The target was a MafI family immunity protein from Oscillatoriaceae, and the sequence used may represent one domain of it. Its site was a helical surface rich in acidic residues, with a few hydrophobic side chains among them. The binder was a nanobody (VHH).

Target sequence: MLNYKIVENKLNNALSLAEGMLPKEYIDMVRSDIEQGGEWVLAFETLCDCLIDQNLPISQQFYEILTEIASLLNLKDRHRLEMLKPLVSRQ

Starting nanobody sequence: QVQLVESGGGLVRTGGSLRLSCAASGSLSGSYYAKWYRQAPGLQREWIATILNDGFKRYASSVEGRFTGSRENEETVYLYLNNLEPEDTAVYYCEVREFETKTSYWGQGTQVTVSS

Predicted starting complex, target first:
Amino acid sequence: MLNYKIVENKLNNALSLAEGMLPKEYIDMVRSDIEQGGEWVLAFETLCDCLIDQNLPISQQFYEILTEIASLLNLKDRHRLEMLKPLVSRQ
Amino acid sequence: QVQLVESGGGLVRTGGSLRLSCAASGSLSGSYYAKWYRQAPGLQREWIATILNDGFKRYASSVEGRFTGSRENEETVYLYLNNLEPEDTAVYYCEVREFETKTSYWGQGTQVTVSS
């Protein structure tokens, strides 16, 4: 019951961090996935794929939020997180 | 006012190819994204592809490398299905969502059947 609200809140937080980094169309697409219920995995994977495709540096905090979302969604495949790890800014 | 019509489905043998199309019957606002889904009997609807205006494309792992989405004009989106397998049998649906209006349109689906 409460788990989907926690996941949704974390996804919205991640999306907020992505605003200004990604084109508005990508943000709106991911937001639509979150809002349509039951599409949280699609939203998470799409957000990650957008960051990977744009090759954007991300903060350690952002990466940690994404890692937490993957755990909340019980995702066994961590390939996207592995691809994002080199994008984490050390500076 | 905008209606989407999927077409191009049919019966094909394993290893065959089909081209699905999703055509709008009216004017879209210009910026939109398209998604393709499929639903096999007794299963939940599965997302399979996303196509954006700027050439960004994303595919489910189950179809990556075999399916290709394309967008040739503002009113038509295609999905090329190659090297089809019996597990690809499903009704295929497209969704178009206009950015400016935040309105989603759905087609009624087109049946793809892949025989052994």
């Amino acid at each position: 019951m409460l788990n989907y609200k926690i996941v949704e809140n974390k996804l919205n937080n991640a999306l907020s961090l992505a605003e200004g980094m990604l084109p508005k169309e990508y943000i709106d697409m991911v937001r639509s996935d979150i809002e349509q219920g039951g599409e949280w995995v699609l939203a998470f994977e799409t957000l990650c794929d957008c960051l990977i495709d744009q090759n954007l540096p991300i903060s350690q905090q952002f990466y940690e939020i994404l890692t937490e979302i993957a755990s909340l969604l019980n995702l066994k495949d961590r390939h996207r997180l592995e691809m994002l790890k080199p994008l984490v800014s050390r500076q | 006012q905008v209606q989407l019509v999927e077409s191009g489905g049919g019966l094909v043998r394993t290893g065959g190819s089909l081209r699905l199309s999703c055509a709008a019957s009216g004017s879209l606002s210009g910026s939109y994204y398209a998604k393709w889904y499929r639903q096999a009997p007794g299963l939940q609807r599965e997302w399979i592809a996303t196509i954006l205006n700027d050439g960004f494309k994303r595919y489910a792992s189950s179809v990556e490398g075999r399916f290709t989405g394309s967008r040739e004009n503002e009113e038509t989106v295609y999905l090329y299905l190659n090297n089809l397998e019996p597990e690809d049998t499903a009704v295929y649906y497209c969704e178009v969502r206009e950015f400016e209006t935040k309105t989603s349109y759905w087609g009624q689906g087109t049946q793809v059947t892949v025989s052994s």

Residues were numbered sequentially along each chain, not by an antibody scheme. All structures were predicted, and every effect came from comparing computed interfaces, with nothing measured. Each design was made from, and compared with, the best one so far, called the reference; initially this was the starting nanobody.

The edit R58K, in CDR2, was predicted to be harmful. Binder R58 had rested against target E45, T46 and D49 and formed salt bridges with E45 and D49, although it also lay near the like charge of target R80. With lysine, the nanobody could not be placed reliably. Since the positive charge was retained, the reach or the broad, flat guanidinium group of arginine probably mattered.

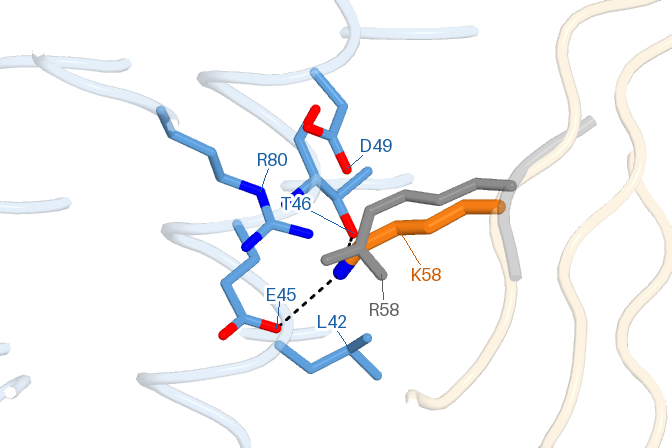
Binder edit R58K beside target L42, E45, T46, D49 and R80, with the old side chain in gray, the new one in orange and target residues in blue. Only one of the repeated predictions is pictured each time, with dashes for its possible hydrogen bonds; the text follows the consensus of the predictions, so the two can differ.

In CDR3, R97Q was predicted to be harmless but brought no gain, and it was not kept. The arginine had packed against target S32 and hydrogen-bonded to it. Glutamine can also donate hydrogen bonds, but the modelled complex was too uncertain to show whether it took over that role.

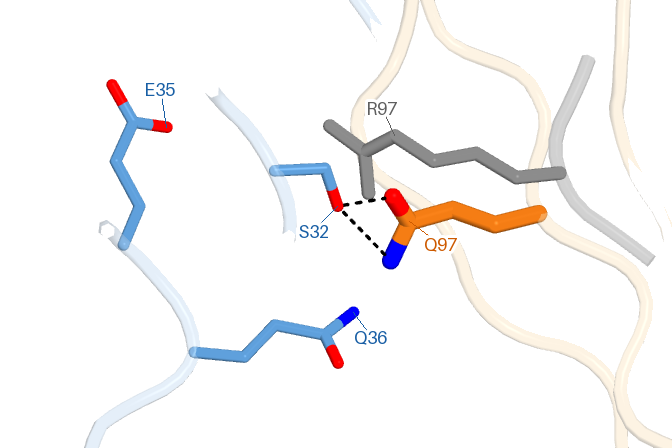
Binder edit R97Q with target S32, E35 and Q36.

The design carrying F56L, in CDR2, ranked worse. The phenyl ring had lain against target Y26, C50 and D53, and no dependable binding geometry emerged for the variant. Leucine is hydrophobic but smaller and not planar, so it may have covered this patch less well.

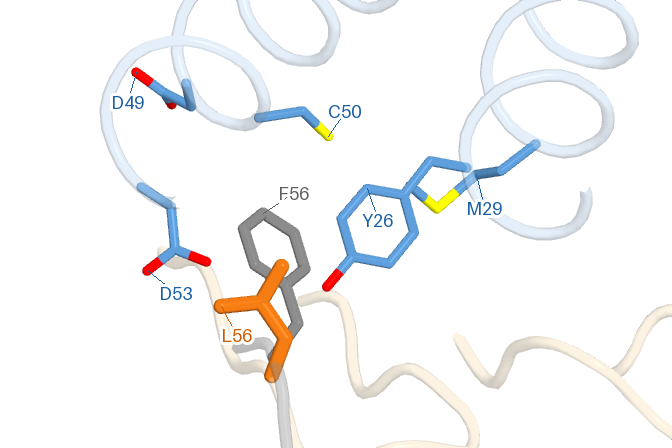
Binder edit F56L, superimposed on the earlier design's pose, with target Y26, M29, D49, C50 and D53.

R58L was disfavored by the calculation. It put a nonpolar side chain where arginine had paired with target E45 and D49, and the position of the nanobody became uncertain. Leucine offers neither charge nor hydrogen bonds to carboxylates, which was a plausible reason for the decline.

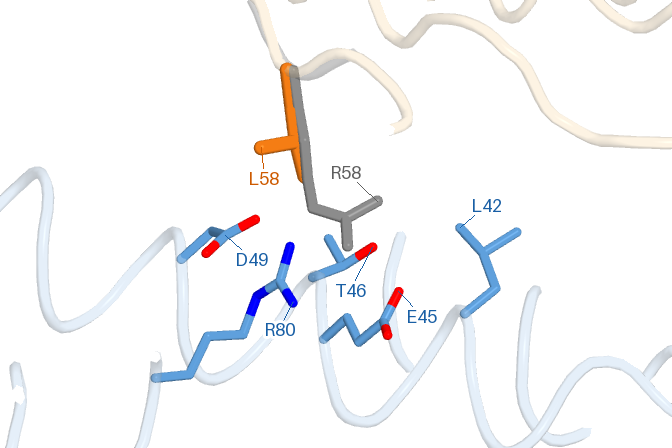
Binder edit R58L, overlaid on the earlier design's pose, with target L42, E45, T46, D49 and R80.

For Y32N, in CDR1, the predicted effect was strongly positive, and this design became the reference. Neither tyrosine nor asparagine at this position made a persistent contact with the target, and the changes appeared elsewhere. Binder Y33 gained packing against target S32 and a hydrogen bond to target D33, while binder K35 gained a salt bridge with target E39. Binder D54 lost its hydrogen bond and packing with target Y26, and binder R97 ceased to pack against target S32. The smaller residue may have let CDR1 settle differently against the helix, an indirect effect that the contacts suggested but did not establish.

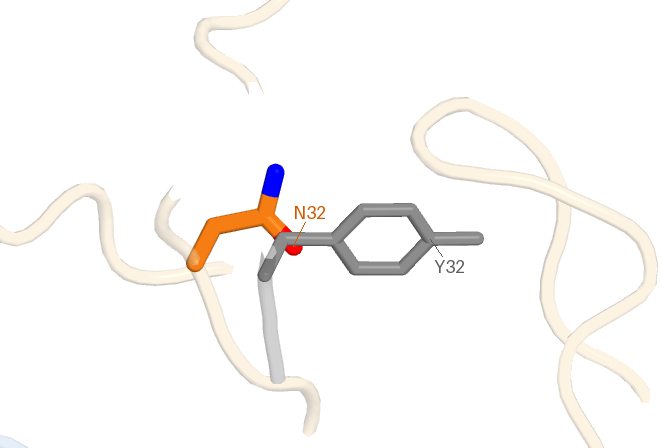
Binder edit Y32N, with no target residue near enough to be drawn.

N53A, in CDR2, ranked far worse than the new reference. The asparagine had hydrogen-bonded to target E25, whereas alanine made no lasting contact. The hydrogen bond between binder R58 and target T46 also disappeared. The amide therefore seemed to serve as a partner for the acidic side chain, and perhaps also to help position the rest of the loop.

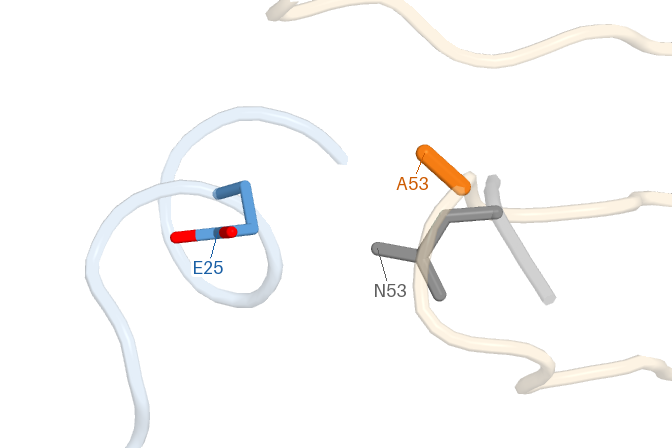
Binder edit N53A with target E25.

R58K, now made on the Y32N background, was strongly disfavored. In this reference the arginine packed along target E45, T46 and D49, formed salt bridges with the acids and hydrogen-bonded to T46. The lysine variant again lacked a well-defined placement, supporting the inference that charge alone could not replace a guanidinium group able to engage several neighbors at once.

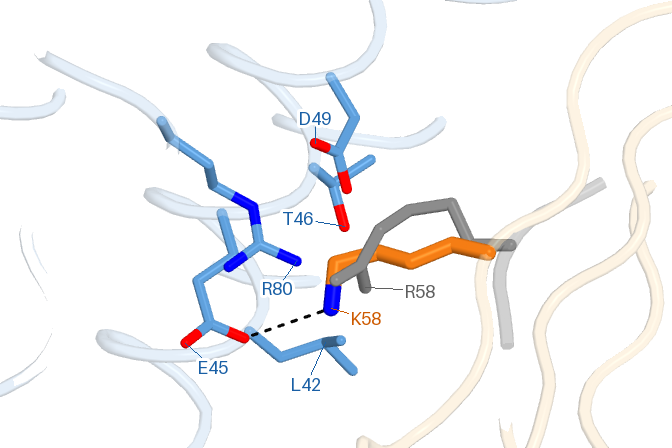
Binder edit R58K with target L42, E45, T46, D49 and R80.

The CDR2 edit L52Y was predicted to be very harmful. Leucine had nestled against target E25, Y26 and M29, and with tyrosine the prediction did not settle on a trustworthy complex. A compact aliphatic side chain apparently suited this space, where a longer, rigid ring bearing a hydroxyl may have been hard to accommodate.

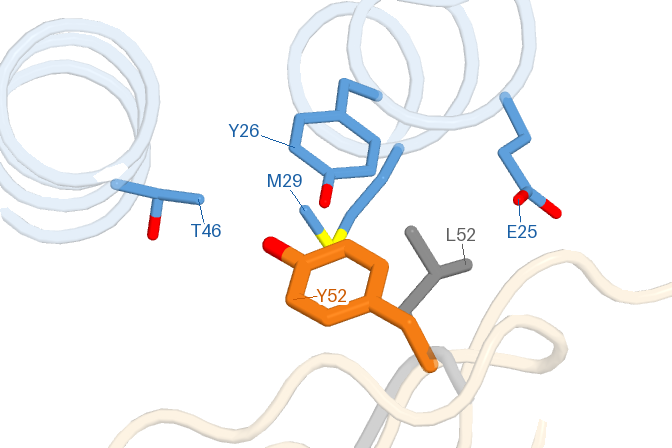
Binder edit L52Y, superimposed on the earlier design's pose, with target E25, Y26, M29 and T46.

With Y33W, in CDR1, the design ranked far worse. The tyrosine had packed against target M29 and S32 and hydrogen-bonded to target S32 and D33. The contacts of tryptophan could not be assigned with confidence. Its larger ring system may have crowded the helix, and it had no hydroxyl with which to reproduce the original hydrogen bonds.

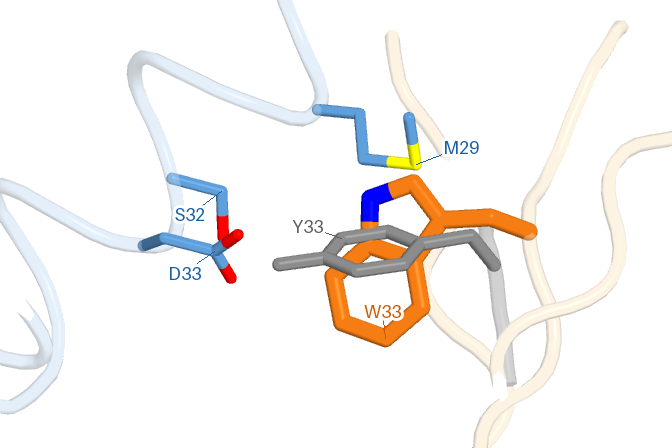
Binder edit Y33W with target M29, S32 and D33.

G55R, in CDR2, was favored by the calculation and carried forward, making Y32N+G55R the reference. Glycine had only grazed target Y26 and D53, and arginine made similarly marginal contact with these and with target Q54. Elsewhere, a salt bridge between binder R97 and target E39 was lost. Added positive charge near an acidic surface could have helped, but no new salt bridge appeared, and the contacts alone did not explain the gain.

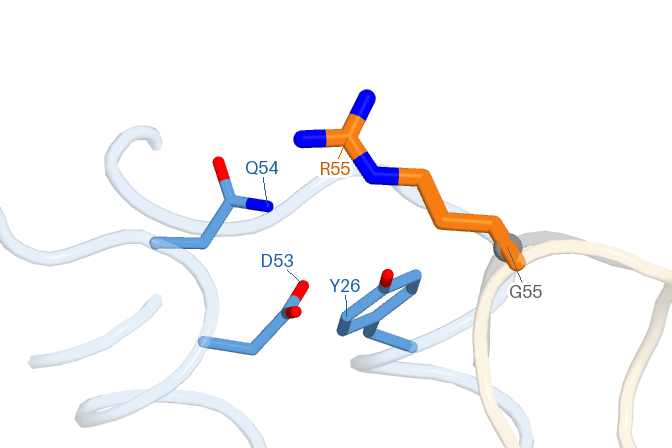
Binder edit G55R with target Y26, D53 and Q54.

The predicted effect of Y33A was neutral, and the reference was retained. Tyrosine had packed against target M29 and S32, with hydrogen bonds to S32, D33 and the backbone of M29; alanine merely brushed M29. Binder R97 gained a salt bridge with target E35 while losing its hydrogen bond to the backbone of target S32, and binder K35 lost its salt bridge with target E39. The tyrosine was thus dispensable here despite its extensive contacts. A small side chain may have left room for a compensating rearrangement that tryptophan did not allow.

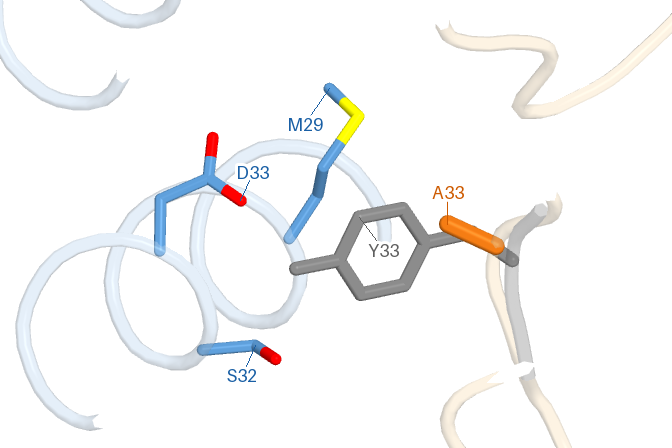
Binder edit Y33A with target M29, S32 and D33.

R58G had a strongly negative predicted effect. Glycine removed the whole side chain that had engaged target E45, T46 and D49, and no reliable arrangement of the complex was found. It may also have made the backbone more flexible. Any relief of repulsion from target R80 appeared too small to offset these costs.

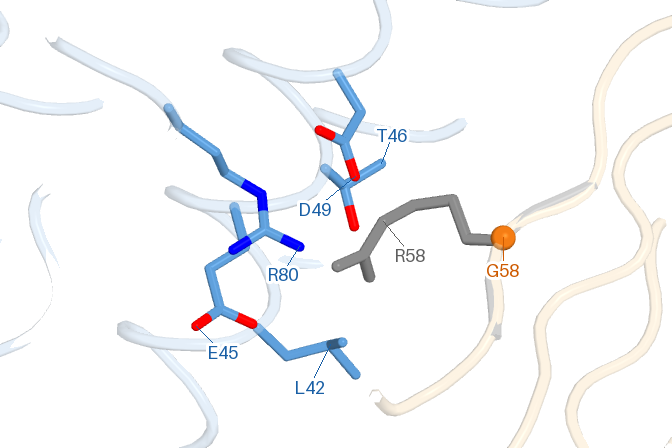
Binder edit R58G, overlaid on the earlier design's pose, with target L42, E45, T46, D49 and R80.

The CDR3 edit T103K left the ranking about the same and was not adopted. Threonine had made only glancing contact with target Q36, and lysine found no consistent partner. Extra positive charge was evidently not rewarded at every position, even against this acidic target.

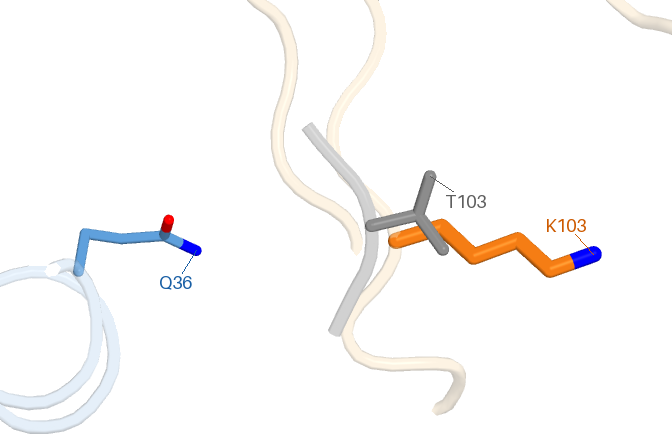
Binder edit T103K with target Q36.

F99W, also in CDR3, was predicted to be harmless, without displacing the reference. Phenylalanine had lain against target D28 and M29, whereas tryptophan lay against target E25 and D28 and hydrogen-bonded to D28. Binder Y33 gained a hydrogen bond to the backbone of target D33, and binder R97 exchanged its bond to the backbone of target S32 for a salt bridge with target E39. The position accepted either aromatic ring, with gains and losses that seemed to cancel.

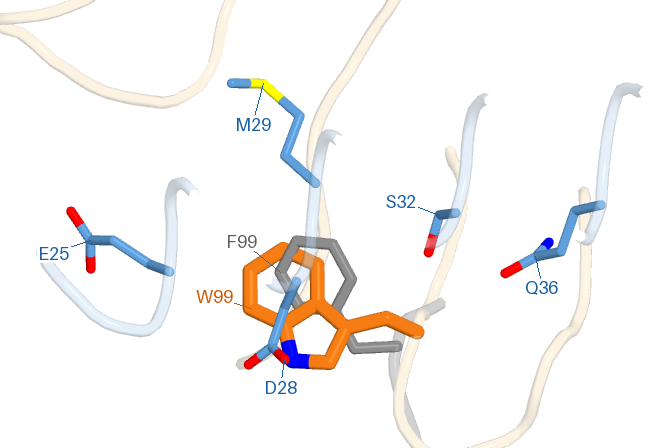
Binder edit F99W with target E25, D28, M29, S32 and Q36.

T50S, in CDR2, was predicted to be helpful, and the reference became Y32N+T50S+G55R. Threonine had been in slight contact with target M29, and serine had no regular contact at all. Hydrogen bonds from binder Y33 and R97 to the target backbone, at M29 and S32 respectively, were lost, as was the salt bridge between binder K35 and target E39. These losses did not account for the improvement. Removing a methyl group may have eased the fit of neighboring side chains, but this remained conjecture.

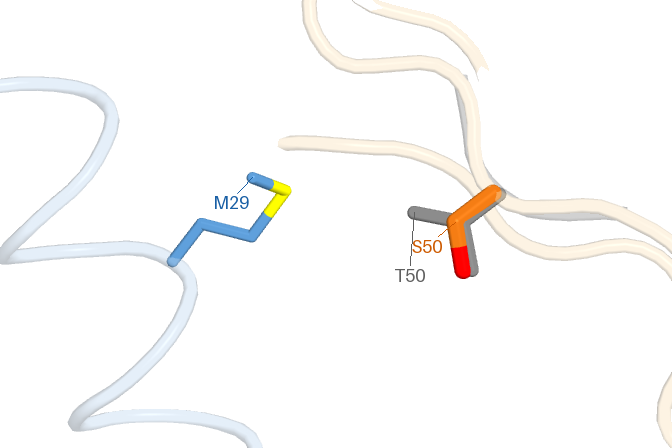
Binder edit T50S with target M29.

The calculation was indifferent to D54E, in CDR2, and the edit was dropped. Neither aspartate nor glutamate engaged the target consistently. Lengthening such a side chain while keeping its charge would be expected to change little.

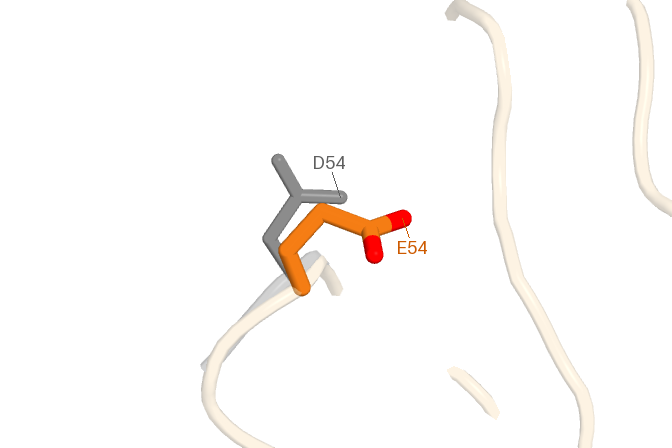
Binder edit D54E, with no target residue close enough to be shown.

The design with L52E ranked far worse. Leucine had still been packed against target E25, Y26 and M29, and the glutamate variant could not be positioned with any certainty. A carboxylate here would probably have been partly buried beside the methionine and repelled by target E25. Taken with L52Y, the result suggested a need for both modest size and nonpolar character.

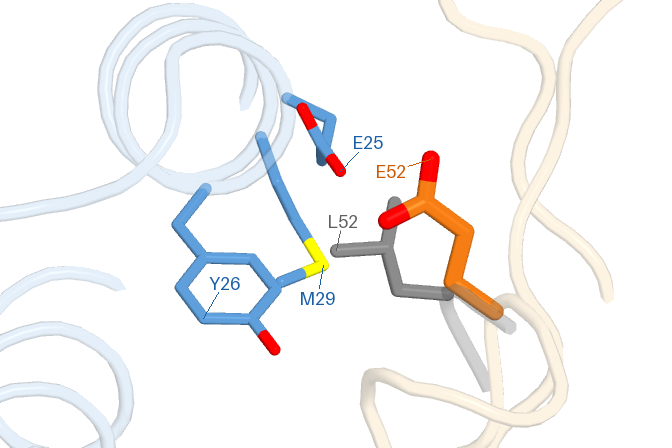
Binder edit L52E with target E25, Y26 and M29.

Y33F was strongly disfavored by the calculation. Tyrosine had packed against target M29, S32 and D33 and hydrogen-bonded to S32 and D33, but phenylalanine kept only the packing with M29. Hydrogen bonds from binder K35, N53 and R97 to target Q36, E25 and S32, respectively, were also lost, although binder R97 gained packing with target S32 and binder F99 with target E25. Because alanine had been tolerated, loss of the hydroxyl was not a sufficient explanation. A ring beside these polar residues may have been acceptable only when it also satisfied their hydrogen bonding, while a small residue avoided that demand. The alanine design preceded T50S, however, so the backgrounds differed.

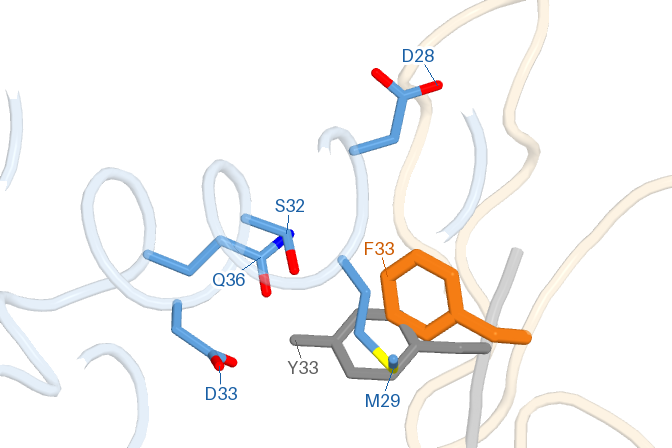
Binder edit Y33F with target D28, M29, S32, D33 and Q36.

F56L, repeated on the Y32N+T50S+G55R background, was predicted to be very harmful. Phenylalanine had spanned target Y26, M29, D49, C50 and D53. Leucine kept the contacts with Y26, M29 and C50 but no longer packed against D49 or D53. In agreement with the earlier F56L design, the breadth of the ring seemed to matter beyond simple hydrophobicity.

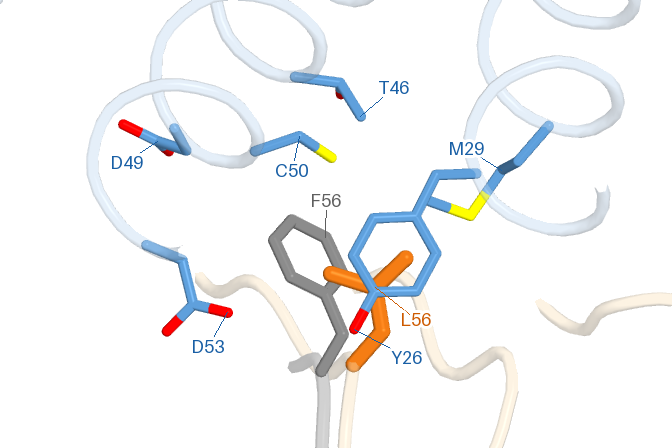
Binder edit F56L with target Y26, M29, T46, D49, C50 and D53.

The best design overall was Y32N+T50S+G55R, which ranked far better than the starting nanobody and had a confidently predicted interface.

Final nanobody sequence: QVQLVESGGGLVRTGGSLRLSCAASGSLSGSNYAKWYRQAPGLQREWIASILNDRFKRYASSVEGRFTGSRENEETVYLYLNNLEPEDTAVYYCEVREFETKTSYWGQGTQVTVSS

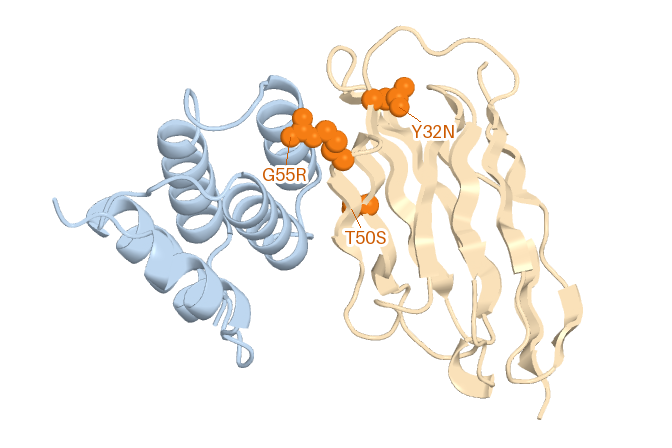
The whole final complex, with the target in pale blue, the binder in pale orange and the side chains changed by Y32N+T50S+G55R as orange spheres.

Taken together, the predictions favored a binder anchored through CDR2. They called for a compact hydrophobic residue at binder position 52, against target E25, Y26 and M29, and a hydrogen-bonding amide at position 53, facing target E25. They also preferred an aromatic ring at binder position 56, reaching from target Y26 and M29 across to D49, C50 and D53, and arginine at position 58, paired with target E45 and D49. In CDR1, position 33 accepted either a tyrosine hydrogen-bonded to target S32 and D33 or, in the background tested, a small alanine. In CDR3, position 99 accepted phenylalanine or tryptophan near target D28, and position 97 tolerated glutamine in the starting nanobody. Further modelled contacts were not tested by edits: binder K35 with target D33 and Q36, binder W47 with target L42, binder K102 with target E35, and binder E95 and S104 with target Q36.

The predicted gains came from binder positions with little or no direct contact, namely asparagine at 32, serine at 50 and arginine at 55, so the calculation favored preserving the main contacts while adjusting their neighbors. It disfavored lysine, leucine or glycine at binder position 58, tyrosine or glutamate at 52, alanine at 53, leucine at 56, and aromatic rings lacking the tyrosine hydroxyl at 33.